Reshaping an 80-residue minibinder against Spc24

The binder covered a mostly helical surface toward the C-terminal end of Spc24, a kinetochore protein from Pentapetalae. One target helix offered basic side chains followed by hydrophobic ones, another mixed hydrophobic residues with asparagines, and strands and loops lay between them in the sequence. The binder met this surface with three helices and its terminal loops.

Target sequence: MGDFSGKMNIEELLSYGNDLVVLLKDQNDVQTLNQCLQHFNALQSSCHDDFSNVHLVQDYEKKIEECRVKTEEAKARTVADDEMDILEKEVEEELREEHLLMEEIRLVTNQINELDRQRISVQERKQATKKLEQQELRAQRKLSMYASVTDIIPNMDDHSKISGHIVDRNKRVVQKFELDPTKTSSFDICNDIWNMINSP

Starting binder: MRKISISELSESSQRGYESFQRRAKKVIRFILEKRKKKRRRDDDDDDDDDDDDDDDEIIEEFRRLAKNPFAFYLWLKALV

Folding the sequences together gives this model.
């Protein structure tokens, strides 16, 4: 029914309203904006990720260089400590060798001094022995000369009596005598001795 | 100590003592002559001094013994 006297007004208005609603609700434009925003957000996120990755790589490179430098410093410190330990051991060994040599010198010096004392002592004993031997030879020569003049060879082993031998070389006679000074006067002993010398 | 003169001894003992006196004189002369020859032959060697001292001691002892017959008895007794 009766739509055709007001039909143009209502249908045109409805059509215009619908067209306006379709134009205002054009989901294709909204979809396009949403896609642009979505692409813009995706691009912004991609740029942010790329920028973050560059900084991350630079941060790692910086950390790697820092580790490399610290490693080289530790190596150098370790080498210097090892060289110091070697030098300290060498100094200790040299000091020990010096001490041993000084002790050896002391011991050798003491041995030399002791040998010199022994040498002097031996030389003194040798001189004393030689002197005693010469004195003994002189005493023997004196006794032999007295015997040749007196013709008497006294017996010195028996101190209690005046005894010995009277030797007459011309007659080749040896006479023993034994005189006791406790039993015979000094005059008689003297007279007897001279008498025996005259008549062996 | 009493000195005994030679005349106090028996005649036999006097002859014995006189024989000793002659021998002692001969030994003294021998020592002195030997020393005289040694000095003519030797250089200035110092080793000879000890022998001269011994010779002087022997000479002096025989001179002493030749003066008194009792001195010989004392000498013999001292050796024992």
């Amino acid at each position: 029914m009766g739509d055709f006297s007001g039909k143009m007004n209502i249908e045109e208005l409805l059509s215009y309203g619908n067209d306006l609603v379709v134009l205002l609700k054009d989901q294709n434009d909204v979809q396009t904006l949403n896609q642009c925003l979505q692409h813009f957000n995706a691009l912004q996120s991609s740029c942010h990720d790329d920028f973050s990755n560059v900084h991350l790589v630079q941060d790692y490179e910086k950390k790697i260089e820092e580790c490399r430098v610290k490693t080289e410093e530790a190596k150098a410190r370790t080498v210097a400590d090892d060289e110091m330990d070697i030098l300290e051991k060498e100094v200790e060994e040299e000091l020990r060798e010096e001490h041993l040599l000084m002790e050896e010198i002391r011991l050798v010096t003491n041995q030399i001094n002791e040998l010199d004392r022994q040498r002097i002592s031996v030389q003194e004993r040798k001189q004393a022995t030689k002197k005693l031997e010469q004195q003994e030879l002189r005493a023997q020569r004196k006794l032999s000369m007295y015997a040749s003049v007196t013709d008497i060879i006294p017996n010195m082993d028996d101190h209690s009596k005046i005894s010995g031998h009277i030797v007459d070389r011309n007659k080749r006679v040896v006479q023993k005598f034994e005189l006791d000074p406790t039993k015979t006067s000094s005059f008689d002993i003297c007279n007897d001795i001279w008498n025996m010398i005259n008549s062996p | 100590m009493r000195k005994i003169s030679i005349s106090e001894l028996s005649e036999s003992s006097q002859r014995g003592y006189e024989s000793f006196q002659r021998r002692a004189k001969k030994v003294i002369r021998f020592i002195l002559e030997k020393r005289k020859k040694k000095r003519r032959r030797d250089d200035d060697d110092d080793d000879d001094d000890d022998d001269d001292d011994d010779d002087d001691e022997i000479i002096e002892e025989f001179r002493r013994l030749a003066k008194n017959p009792f001195a010989f008895y004392l000498w013999l007794k001292a050796l024992v």

All structures and binding effects here were computed, not measured, and the predictions may be mistaken. Each variant was compared with the parent sequence, the best design up to that point. Every swap was in the binder; residues numbered above 80 belong to the target.

Swapping Tyr17 to His and Lys77 to Arg gave a poorer predicted binder. His17, in the first helix, lay against target Trp194 as the tyrosine had. Arg77, in the third helix, kept its contact with Ile162 and also reached Pro181. These contacts did not explain the decline, and the parent sequence stayed.

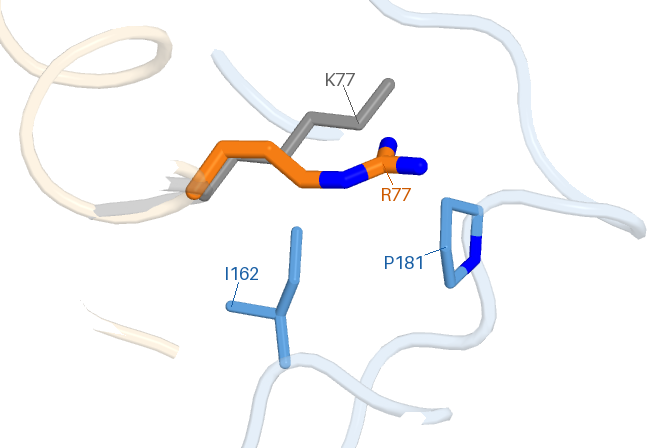
Lys77 to Arg beside target Ile162 and Pro181, with the old side chain gray, the new one orange and target residues blue. In every panel, a dashed line is a polar contact in that particular model; the discussion ignores those that don't recur across predictions.

With Ser12 to His, Asp54 to Arg and Trp75 to Ile, the variant was far less likely to bind, by the model, and was dropped. It could not be placed reliably on the target. In the parent sequence, Ser12 hydrogen-bonded to Asn195 and Asn198, Asp54 in the second helix formed a salt bridge with Arg138, and Trp75 rested on Tyr146. Crowding at 12, charge repulsion at 54 or lost aromatic surface at 75 could each have contributed.

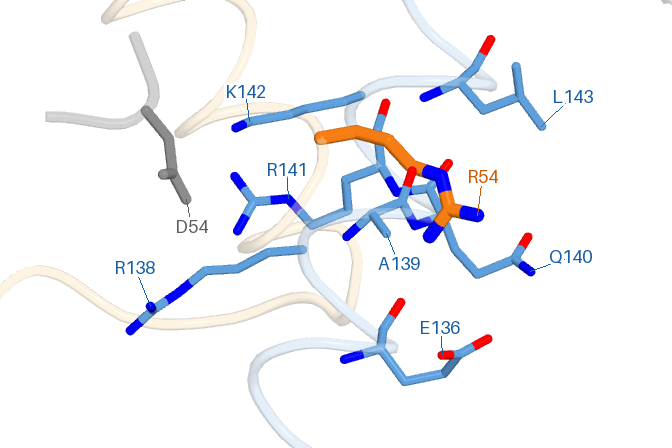
Asp54 to Arg, laid onto the earlier design's pose, near target Arg138, Arg141 and Lys142.

Glu8 to Gln with Ser13 to Ala left the predicted binding about the same. Either residue at 8 only grazed Phe187. Ala13 gave up the serine's hydrogen bonds to Asn191 but still touched Trp194 and bonded to Asn195 through its backbone. Binder Ser10 gained a hydrogen bond to Asn195, perhaps compensating. Neither swap was kept.

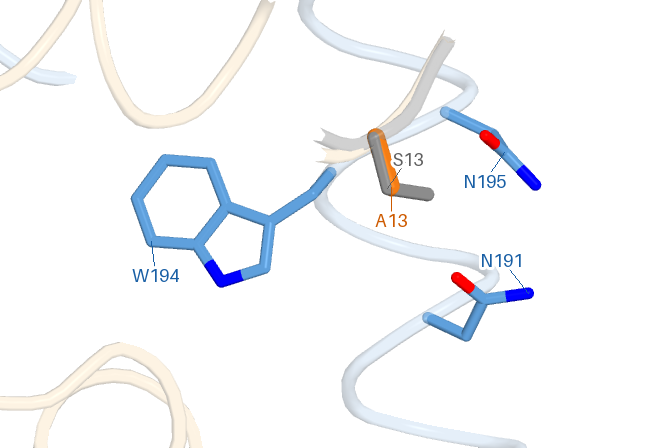
Ser13 to Ala among target Asn191, Trp194 and Asn195.

Ser19 to Lys and Asp54 to Leu together made a better predicted binder. Ser19 had no lasting target contact, whereas Lys19 brushed Asp151, Ile197, Asn198 and Pro200. Leu54 gave up the Arg138 salt bridge and lay against both Arg138 and Arg141, plausibly using the nonpolar stems of those arginines. Neither swap could be credited alone, and both entered the parent sequence.

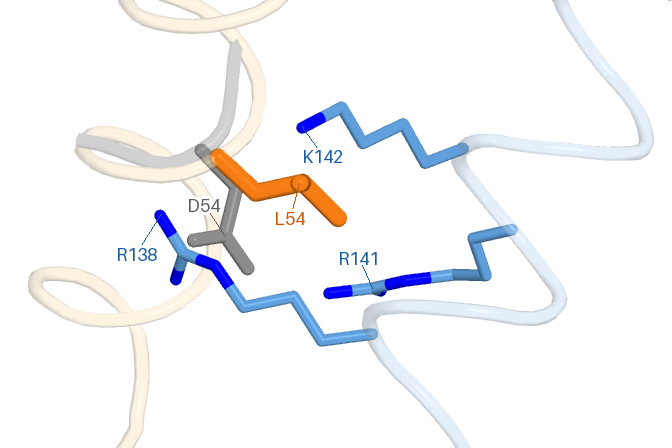
Asp54 to Leu beside target Arg138, Arg141 and Lys142.

The variant carrying Ser12 to Phe and Arg15 to Asp was a much poorer predicted binder and was discarded. The model found no dependable binding position. Arg15 had only skimmed Asn198, while Ser12 had hydrogen-bonded to it and to Asn195. A ring had now replaced Ser12 in both variants that lost their placement, suggesting that this polar spot needed a small residue.

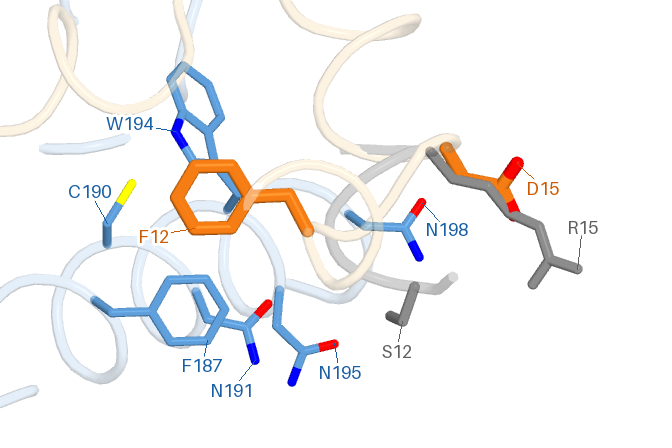
Ser12 to Phe and Arg15 to Asp, laid onto the earlier design's pose, near target Asn191, Trp194, Asn195 and Asn198.

Gly16 to Met, Phe20 to Leu and Ile58 to Phe made binding far less likely, by the model. The complex was too uncertain to read, and the parent sequence stood. Gly16 had sat close to Trp194, Ile197 and Asn198, possibly leaving no room for methionine. Phe20 had spanned Val149, Thr150 and Trp194, which leucine might cover less well, and Ile58 had rested on Met145, where a ring might fit badly.

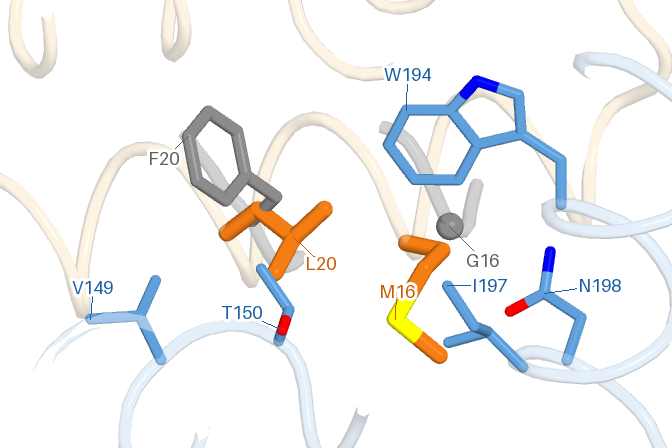
Phe20 to Leu and Gly16 to Met near target Val149, Thr150, Trp194, Ile197 and Asn198.

A much poorer predicted binder came from Glu8 to Lys with Phe20 to Gln. Lys8 lay on Phe187, as the glutamate did in this parent sequence. Gln20 still met Val149 and Trp194 but lost Thr150, and it put a polar amide on a largely hydrophobic patch. Losing the phenylalanine ring seemed the likelier cause, though it was not tested alone. Both swaps were left behind.

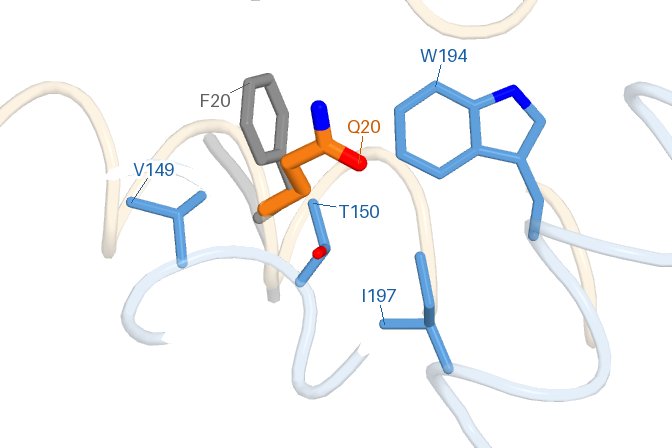
Phe20 to Gln among target Val149, Thr150, Trp194 and Ile197.

Lys77 to Arg, on its own, was neither a better nor a poorer predicted binder. The lysine had only glanced off Ile162, while the longer arginine settled against Ile162 and Pro181. Binder Leu79 meanwhile lost Pro154. The added reach brought no net gain, and Lys77 remained.

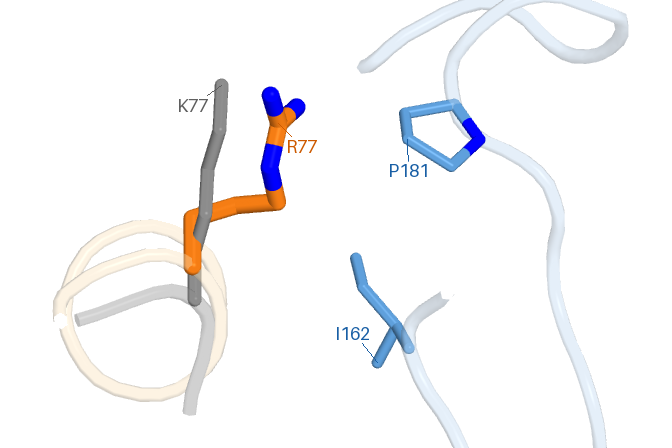
Lys77 to Arg next to target Ile162 and Pro181.

After Arg15 to Tyr, Arg23 to Glu and Tyr73 to Trp, the variant was less likely to bind, by the model. Tyr15 leaned more fully on Asn198. Glu23 still touched Val149 but lost the hydrogen bond to its backbone and the salt bridge with Asp151, now facing that acid with a like charge. Trp73 kept Ile162, Ser186 and Ile189 but lost Ile193 and the hydrogen bond to Ser186. The losses at either 23 or 73 could have been responsible. The parent sequence was retained.

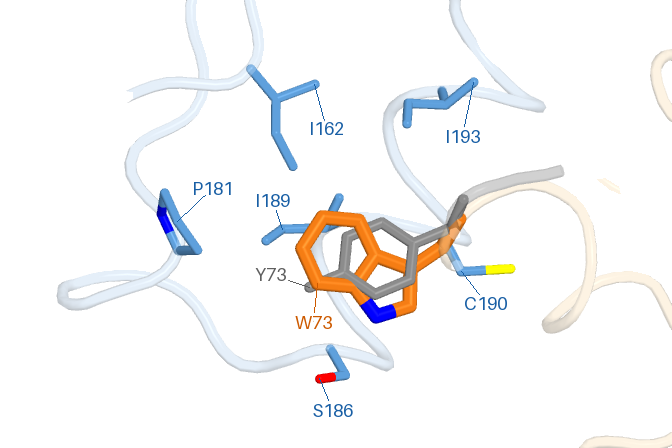
Tyr73 to Trp near target Ile162, Ser186, Ile189 and Ile193.

Tyr17 to His, Phe30 to Ala and Arg64 to Leu produced a better predicted binder, which became the parent sequence. His17 again stayed on Trp194, and positions 30 and 64 had no stable target contact before or after. Elsewhere, binder Asp55 gained a salt bridge with Arg141 and Phe72 reached Tyr146 and Ile197, while Arg23 lost its hydrogen bond to Val149. The binder may have settled differently, but no single swap explained this. His17 had now appeared in both a poorer and a better variant.

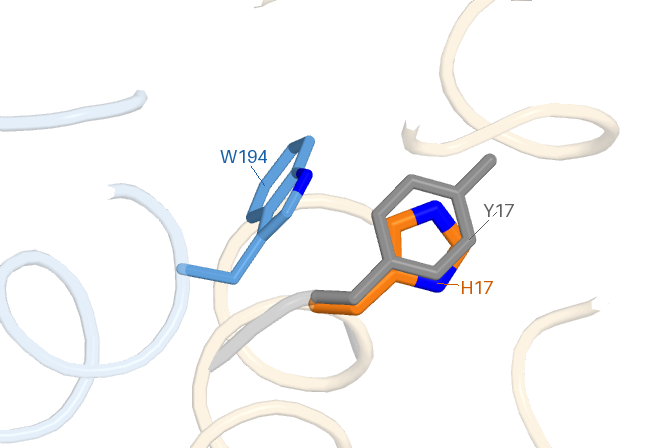
Tyr17 to His against target Trp194.

By the model, Val80 to Leu was about as likely to bind as the parent sequence, and it was not adopted. At the binder's C-terminus, leucine kept touching His159 and added Lys161 and Ile162, but lost the backbone hydrogen bond to His159. The exchange may simply have balanced out.

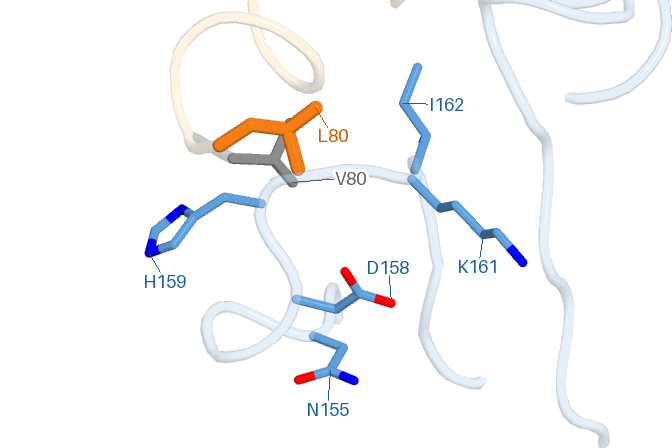
Val80 to Leu near target His159, Lys161 and Ile162.

Leu65 to Ile made the design more likely to bind, by the model, and was carried forward. Leu65, in the second helix, had contacted Tyr146; isoleucine kept that contact and added Trp194. As the only swap, it earned the credit. Its branching closer to the backbone probably helped it fit between the aromatic rings of the two target helices.

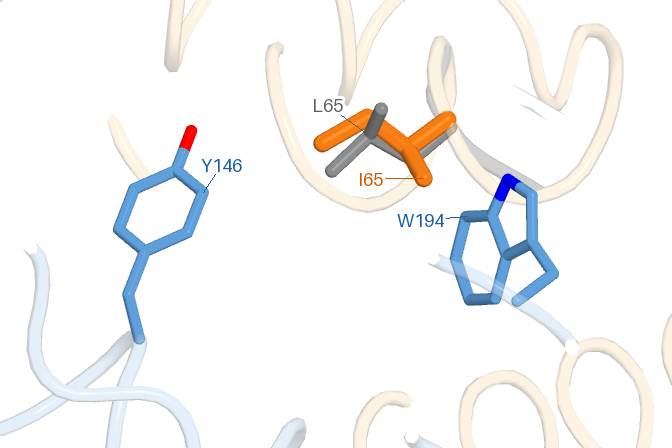
Leu65 to Ile with target Tyr146 and Trp194.

Asp50 to Glu, Glu61 to Gln and Tyr73 to Arg yielded a far poorer predicted binder, which was set aside. Position 50 went from no firm contact to brushing Gln134 and Arg138. Gln61 kept the hydrogen bond to Tyr146 but lost the Lys142 salt bridge. Arg73 only touched Ser186, giving up the tyrosine's hydrogen bond and its packing against Ile162, Ile189, Cys190 and Ile193. Binder Ser10, Ser12 and Ser13 also lost contacts. A charge in place of the ring at that hydrophobic site was a likely cause, though Gln61 may have shared the blame.

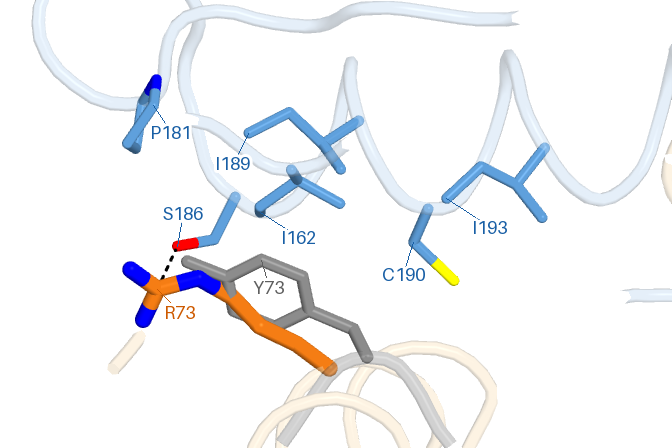
Tyr73 to Arg near target Ile162, Ser186, Ile189, Cys190 and Ile193.

Phe70 to Tyr gave an essentially unchanged predicted binder, so Phe70 stayed. Both rings, in the third helix, rested on Ser186 and Cys190, and binder Ile4 newly touched Cys190. The added hydroxyl found no hydrogen-bond partner on the target.

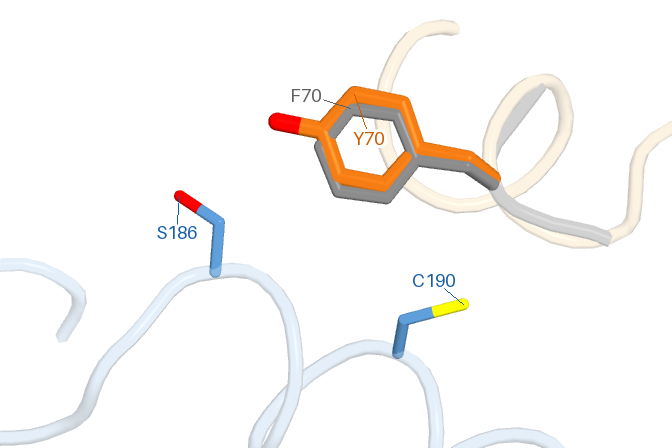
Phe70 to Tyr beside target Ser186 and Cys190.

With Arg15 to Glu and Arg23 to Lys, binding was about as likely as before, by the model. Glu15 formed a hydrogen bond to Asn198, while binder Lys19 lost one to the Ile197 backbone. Lys23 preserved the Val149 contact and the Asp151 salt bridge, without the arginine's close approach to the like-charged Arg169. Either positive residue appeared to serve there. The parent sequence was unchanged.

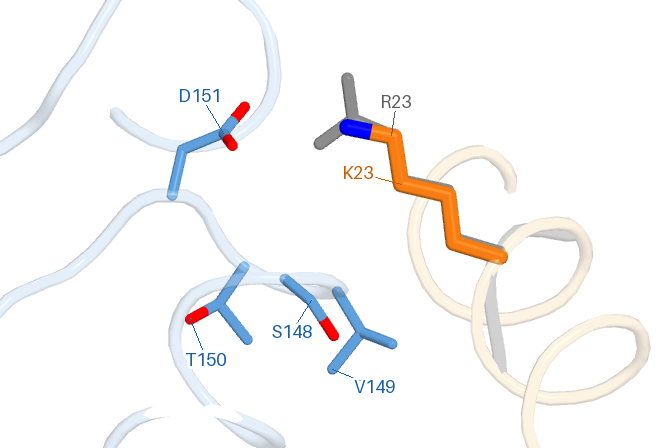
Arg23 to Lys near target Val149, Thr150 and Asp151.

The best design carried Tyr17 to His, Ser19 to Lys, Phe30 to Ala, Asp54 to Leu, Arg64 to Leu and Leu65 to Ile. It was a far better predicted binder than the starting design, with a confidently modelled interface.

Final binder: MRKISISELSESSQRGHEKFQRRAKKVIRAILEKRKKKRRRDDDDDDDDDDDDLDDEIIEEFRLIAKNPFAFYLWLKALV

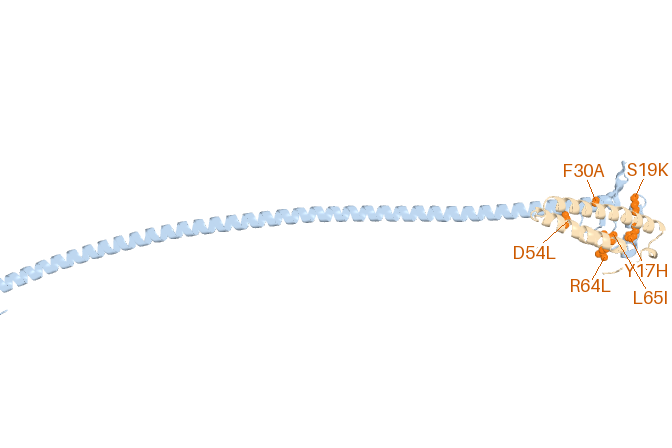
The final complex, with the target pale blue, the binder pale orange and side chains that differ from the start as orange spheres.

Against this target, the predictions favored hydrophobic cover over Tyr146, Val149, Thr150 and Trp194, supplied by binder Phe20, Phe62, Phe72 and, with the clearest evidence, Ile65. They favored tyrosine at 73, its ring against Ile162, Ile189 and Ile193 and its hydroxyl available to Ser186. Around that core, they favored a small polar residue at 12 for Asn195 and Asn198, and a positive one at 23 for Asp151. The target's Arg138, Arg141 and Lys142 were met by acids at binder positions 51, 55, 57 and 61, with leucine at 54 along their stems. Extra contacts at 77 or 80 and a hydroxyl at 70 brought no predicted gain. The changes to avoid, all inferred from combined swaps, were rings at 12, replacement of Phe20 or Tyr73, and like charges facing the target at 23 or 54.